Designing a nanobody against a DUF402 protein

A tryptophan on one strand of our target, a DUF402 domain-containing protein from Bacillota, offers a broad ring for a binder to lean on. Around it lie nonpolar side chains, and farther along the site runs a helix rich in acidic residues. Our binder is a nanobody of 116 residues.

The target sequence: MKKRFANAVKEGINEYYIKRVEEKYFNGYICLVKMKNVKKPWIVKDDELEDCILDENYEWLEIYPDNEKYAITAMFDDNNNLIEWYFDMIKTNGVENGVPYIYDLYLDLVIKSNGKEVVLDEDELKEALNNRDISKDDFNMAYKTMKKIQDKYRNNLGELIELTNKLYKEL

The starting nanobody: QVQLVESGGGLVRTGGSLRLSCAASGSIYFDSRFKWYRQAPGLQREWIATIYSEDMARYASSVEGRFTGSRENEETVYLYLNNLEPEDTAVYYCEVRNKYSPEPYWGQGTQVTVSS

Modelled complex:
Amino acid sequence: MKKRFANAVKEGINEYYIKRVEEKYFNGYICLVKMKNVKKPWIVKDDELEDCILDENYEWLEIYPDNEKYAITAMFDDNNNLIEWYFDMIKTNGVENGVPYIYDLYLDLVIKSNGKEVVLDEDELKEALNNRDISKDDFNMAYKTMKKIQDKYRNNLGELIELTNKLYKEL
Amino acid sequence: QVQLVESGGGLVRTGGSLRLSCAASGSIYFDSRFKWYRQAPGLQREWIATIYSEDMARYASSVEGRFTGSRENEETVYLYLNNLEPEDTAVYYCEVRNKYSPEPYWGQGTQVTVSS
């Protein structure tokens, strides 16, 4: 299992800001990353559709809720339009020298701005279990967490949009 | 679009060694990960190694200690096959996926044949 810190994605030079948020609606850390001097855009292909998720002046809002088994990256284009949310399933999170981090459980859920769901890295999670890099409990927790996220937002994307916009405004 | 080319396969005697290469062209992100698979005749494709954007690799237990992966740069990875045995005979495939993309890219494979 690998520790991954906030603002870990590098394609150019990132401008970023980390903030602790303690509000009735949310307790945790956020990291807003603005992409600068991008060398090449990142294009994601899904069923012959292409979405650019990283280019010059795109922003990624990383969201690290306290006491949750996931972290969120909300991706915005250069016109502040939401592209998608990327949910990492995690074993645990923490903070080191003011920088939030996670211990990743491989399994990821993408929720596109249109509400389409994409599950990523199921093969990596299964490989890790079979190779005894994670426990059966960790494996089951990853899927349980993903199902909870899906149940919460599948018919209520507006709640996720509202959370994202409130956290963005904290910066 | 990404194209992958594996190379370095061939015929080798038991106990021998080979180096496989996988070279990618196209849109590869720094946060990509390469995987090596193999497929022996009549068997399912088997995961054997994953090579990350950092100095980290994971190996299937069946090859750990004999096979070593390395990454030269964002576009090129190697797999060093040591102390080869006849059961290592297979077509070896390279696969790359960017972290945020659902679809992997695959090479055509390179044949490794280990004679007794």

Every structure and binding outcome here is predicted by a model, not measured. Numbering runs sequentially along each chain, not by an antibody scheme.

That tryptophan is the target's W42. At the start, the binder meets it with Y29 from CDR1 and Y100 from CDR3, two of its three variable loops. The binder's R33, K35, R58 and R97 pair with target acids between D121 and D133, while its K99 reaches the target's D88 and D104. Each step makes replacements in the parent, the best design so far.

If the binder carried M56Y/P102A, would its binding get stronger? Yes, it is predicted to. In CDR2, tyrosine rests against the target's K2, as methionine did. In CDR3, alanine gives up proline's packing with target K45, D46, V118 and L120, but its backbone hydrogen bonds to D46. Proline has no backbone NH to donate, so freeing one may help, though we cannot separate the two replacements. This variant becomes the parent.

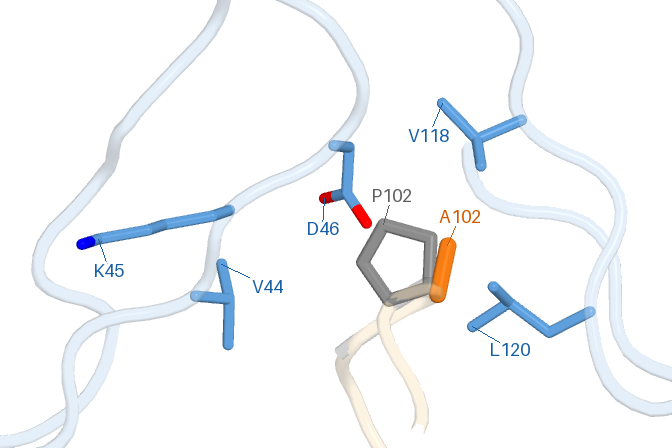
P102A beside target K45, D46, V118 and L120, with the old side chain gray, the new one orange and target residues blue. The close-ups each come from a single predicted structure, whose polar contacts are dashed; the text follows the consensus of the predictions, so the two can differ.

Is the effect of Y29D/K35R/K99A on affinity positive, negative, or null? Strongly negative in the prediction, which finds no reliable bound arrangement. In the parent, Y29 lies on target W42, K35 pairs with target D123, E124 and E127, and K99 pairs with target D88. Arginine keeps its position's charge, so the lost ring and the shortened residue 99 are the likelier suspects.

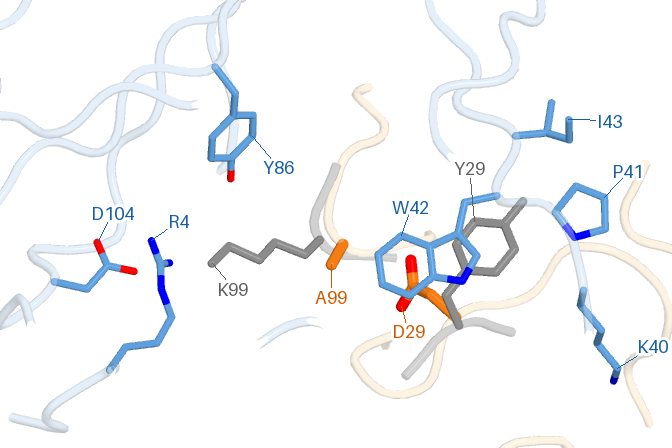
K99A and Y29D, with target R4, W42, Y86 and D104.

Relative to the parent, would I28V/Y56N be expected to raise or lower binding? Lower it, most likely. Valine in CDR1 keeps the backbone hydrogen bond to target K40. Asparagine, however, loses tyrosine's contact with target K2, perhaps because it is too short, and the binder's Y59 loses its backbone bond to target N131.

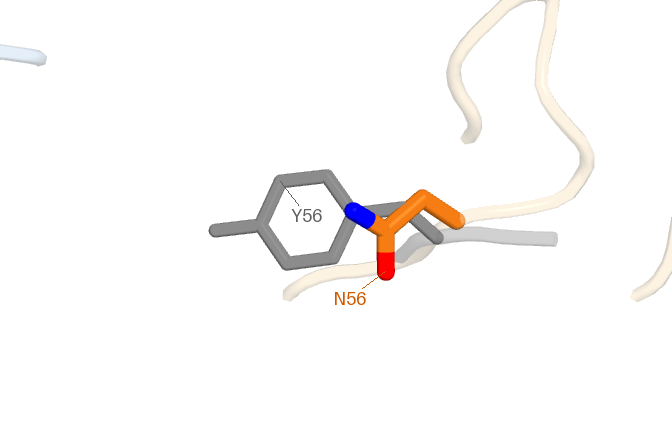
Y56N, with the old binder laid onto the new pose and no target residue close enough to draw.

Is K99W/S101W likely to make the binder stickier? No, it is predicted to be far less sticky, and cannot be placed with confidence. In the parent's CDR3, K99 lies along target Y86 and pairs with D88, while little S101 fits against target V44 and bonds to the backbone of K45. Two tryptophans remove a charge and plausibly overcrowd this stretch.

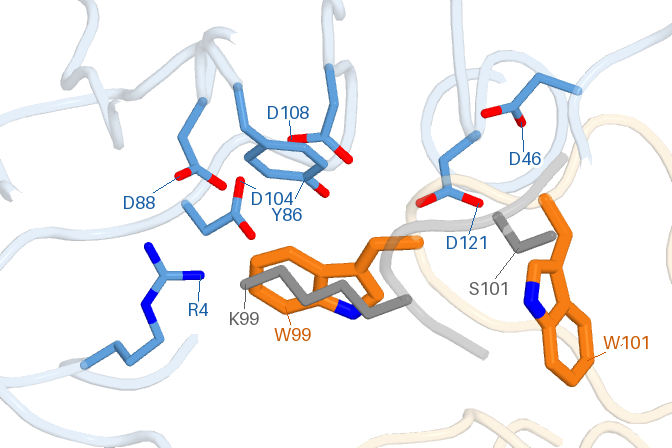
K99W/S101W laid onto the parent's pose, near target D46, Y86 and D88.

How does F30Y/Y56N stack up against the parent? Behind it, in computed binding. Residue 30 in CDR1 keeps target W42 and trades K10 for V9. The binder's S27 and E103 gain hydrogen bonds to the target backbone, though E103 also nears the like-charged target D47. Contacts with target K2 and N131 vanish as they did before, which casts suspicion on the shared Y56N.

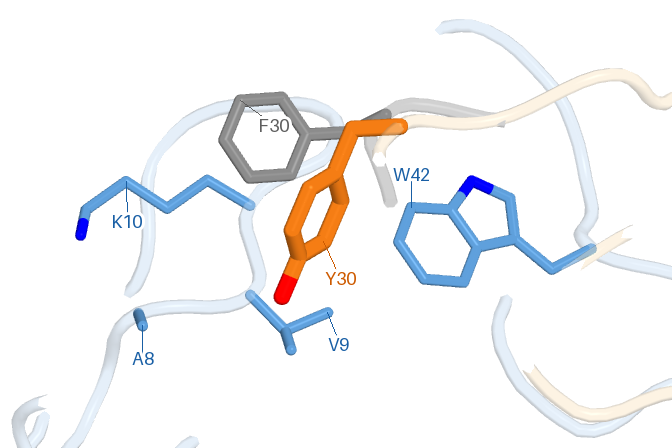
F30Y among target A8, V9, K10 and W42.

If the binder carried D31L/R97H/Y100V, would it bind more strongly? No, predicted binding weakens greatly, leaving no trustworthy pose. The parent's D31 only grazes target V9, but R97 pairs with target D121 and D123, and Y100 nestles among target W42, I53, W60, M75 and Y86. Valine probably underfills that pocket, and mostly neutral histidine is a poor substitute for arginine.

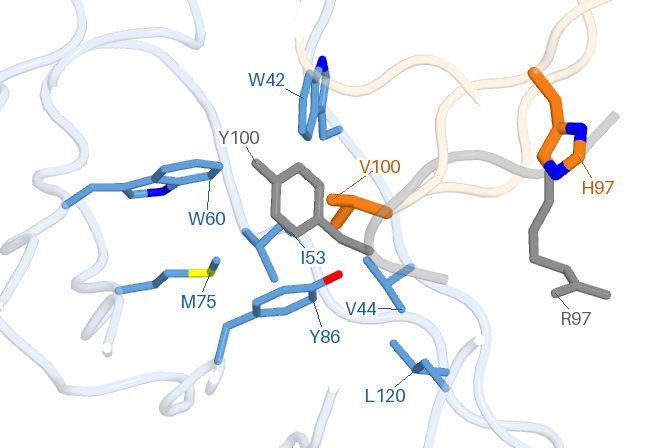
Y100V and R97H, with target W42, W60, Y86 and L120.

Is the effect of R33H/E54Y positive, negative, or null? Negative, for modelled affinity. In CDR1, the salt bridge to target E124 becomes a hydrogen bond. In CDR2, the salt bridge to target K2 gives way to packing and a backbone bond. Both positions still touch their partners, which suggests that charge pairing supplies something contact alone does not.

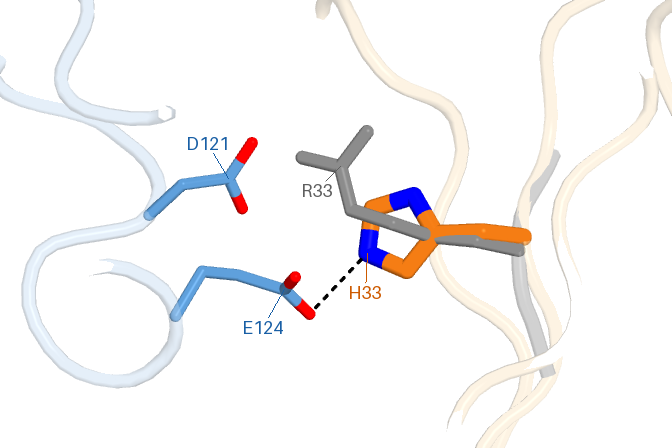
R33H beside target D121 and E124.

Would Y29R/Y56Q/S101W be expected to raise or lower binding? Lower it, most likely by a lot, with no settled pose. The rings that meet target W42 and K2 both go, and tryptophan again replaces the small serine beside target V44. Lost packing or crowding could each explain it.

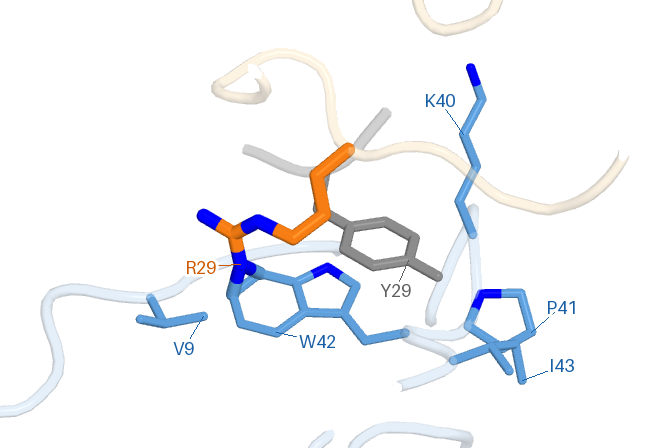
Y29R near target K40, P41, W42 and I43.

Is R33S/Y100R likely to make the binder stickier? No, far less sticky by prediction, and its placement becomes uncertain. Serine cannot reproduce the parent's salt bridge to target E124. Arginine would bring a charge into the largely nonpolar pocket that holds the binder's Y100, where shedding water is probably costly.

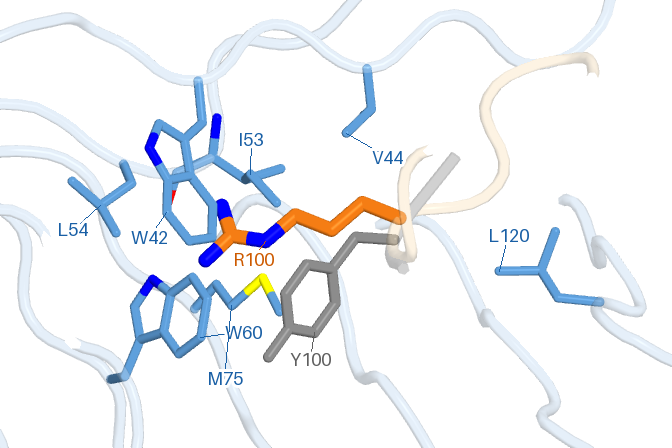
Y100R laid onto the parent's pose, among target W42, I53, W60 and M75.

How does Y56W/Y100L compare with the parent? Far behind in predicted binding, without a convincing complex. Residue 56, which meets target K2 in the parent, stays aromatic but grows. Leucine at 100 is nonpolar but has no ring to set against target W42, W60 and Y86. Greasiness alone may not satisfy this pocket, although the tryptophan could share the blame.

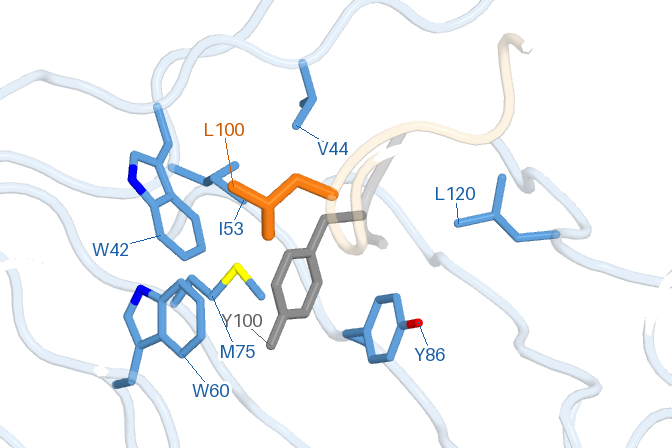
Y100L laid onto the parent's pose, among target W42, W60, M75 and Y86.

If the binder carried Y59T/K99D, would binding get stronger? No, it is expected to weaken sharply, and no dependable pose emerges. Y59 in CDR2 bonds to target N131 through its backbone, which threonine could in principle do too. The charge reversal looks more damaging, since it would set an acid against target D88.

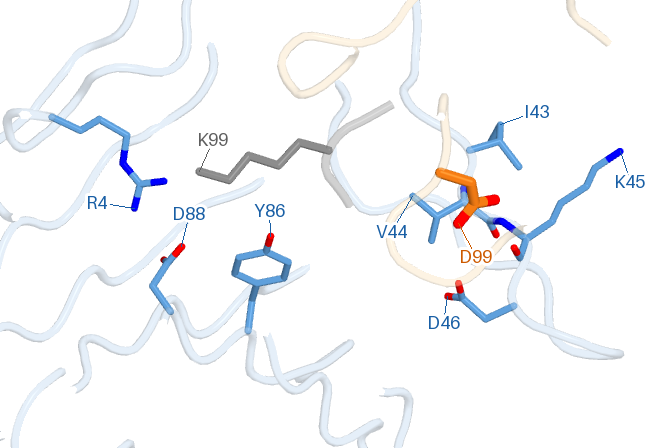
K99D laid onto the parent's pose, near target R4, Y86 and D88.

Is the effect of S101D/E103V on affinity positive, negative, or null? Negative, as computed. In CDR3, aspartate still touches target V44 but loses serine's hydrogen bond to the backbone of K45. Valine packs against that lysine, which glutamate hardly reached. Elsewhere, contacts with target K40 and N131 drop away, and new packing on A8 and E127 apparently fails to compensate.

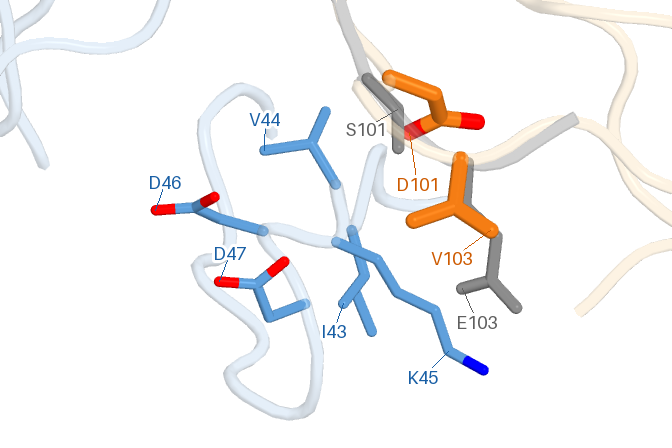
S101D/E103V along target V44, K45, D46 and D47.

Relative to the parent, would I28V/R58Y be expected to raise or lower binding? Raise it, most likely. In CDR2, arginine's salt bridges to target E124 and D133 give way to a ring that lies on target A128, N131 and D133 and hydrogen bonds to Y106 and D133. The binder's T50 and R97 also gain polar contacts with the helix, while Y59 loses its bond. Since V28 merely brushes target K40, the ring is the more plausible cause. Both replacements pass into the new parent.

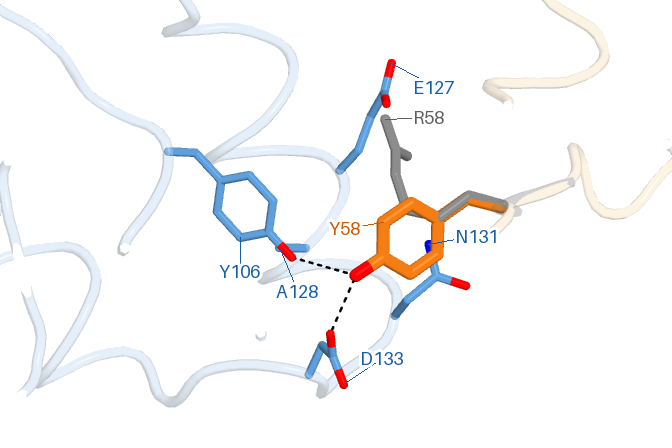
R58Y, with the old binder laid onto the new pose, beside target Y106, A128, N131 and D133.

Is D31Y/R97T likely to make this binder stickier? No, the prediction is much less sticky, with no clear docking position. In the current parent, D31 pairs with target K2, and R97 with target D121 and E124. Neutral replacements can form none of these salt bridges, which may account for the drop.

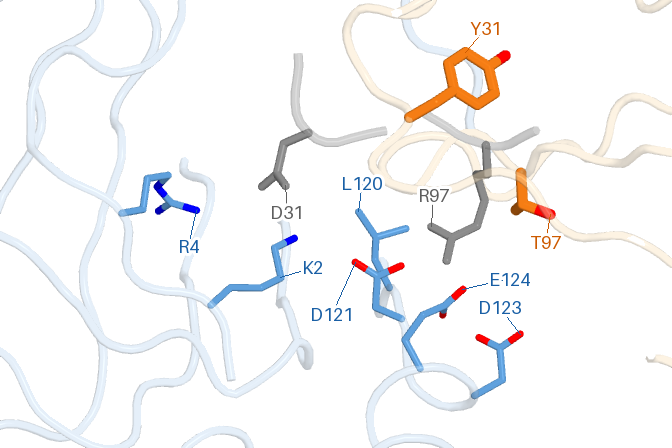
R97T and D31Y laid onto the parent's pose, near target K2, D121 and E124.

How does Y29E/F30P/Y58F stack up against the parent? Ahead of it, in predicted binding. Both CDR1 positions still touch target W42, though they let go of A8, V9 and I43. Phenylalanine loses tyrosine's hydrogen bonds but extends its packing to target Y106 and E127. The binder's Y56 gains a bond to target M1 and Y59 recovers its bond to N131, while K35 loses target D123. These mixed changes do not reveal which replacement helps. All three are carried forward.

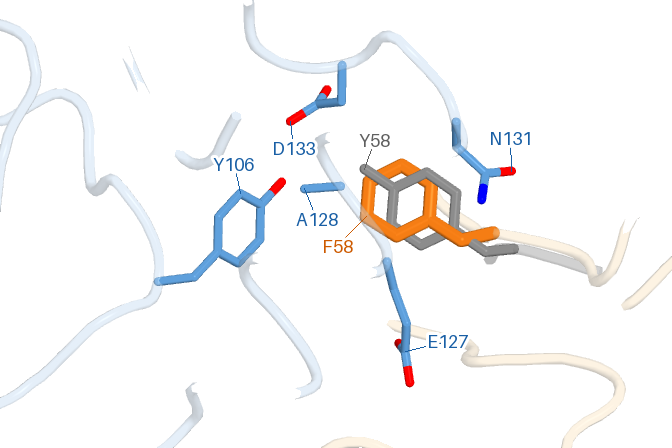
Y58F against target Y106, E127, A128, N131 and D133.

If the binder carried S27D/R97Y, would binding get stronger? No, modelled binding becomes far weaker and the pose doubtful. S27 in CDR1 touches target K40, where an acid seems reasonable. Tyrosine at 97, however, cannot keep the salt bridge to target D121, making it the likelier cause.

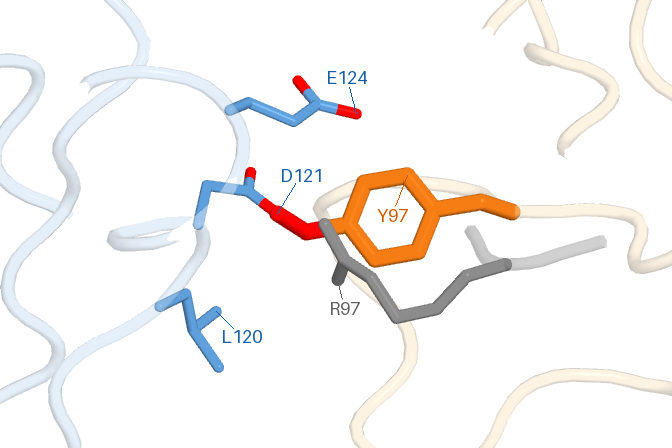
R97Y near target L120, D121 and E124.

Is the effect of Y52A/Y59Q positive, negative, or null? Strongly negative for predicted affinity, with no credible bound structure. In CDR2, alanine removes the ring resting on target Y106. The parent's Y59 uses only its backbone to reach target N131, but its ring might support the loop, so either replacement could matter.

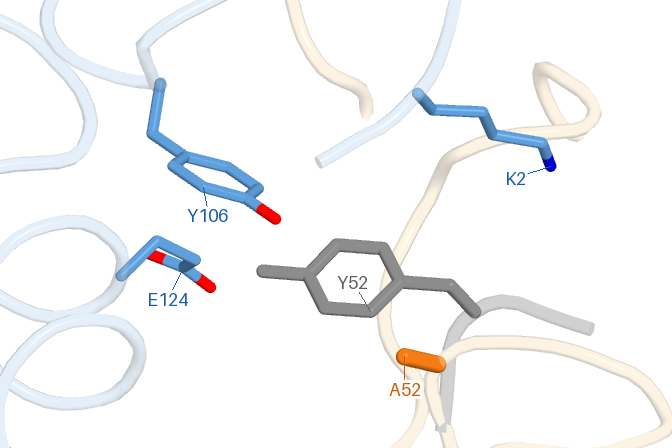
Y52A near target K2, Y106 and E124.

The best design overall carries I28V/Y29E/F30P/M56Y/R58F/P102A. It is predicted to bind far better than the start, with a confidently modelled interface.

Its sequence: QVQLVESGGGLVRTGGSLRLSCAASGSVEPDSRFKWYRQAPGLQREWIATIYSEDYAFYASSVEGRFTGSRENEETVYLYLNNLEPEDTAVYYCEVRNKYSAEPYWGQGTQVTVSS

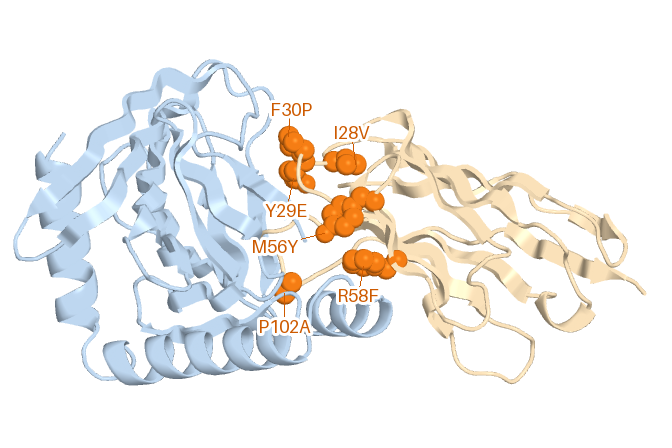
The whole final complex, with the target pale blue, the binder pale orange and side chains that differ from the start as orange spheres.

So what does this target want? The predictions favor a CDR3 with tyrosine at 100 in the pocket beside target W42, lysine at 99 facing target D88, D104 and D108, and small residues at 101 and 102 that hydrogen bond along target K45 and D46. They favor positive charges at binder positions 33, 35 and 97, opposite target D121, E124 and E127, and aromatic rings at 52, 56 and 58, gathered around target Y106. Binder positions 29 and 30 can meet W42 without being aromatic.

They disfavor variants that shrink or charge residue 100, strip the charge from 33, 97 or 99, put bulk or an acid at 101, or trade the CDR2 rings for smaller side chains. Because the replacements always come in groups, each of these preferences remains an inference.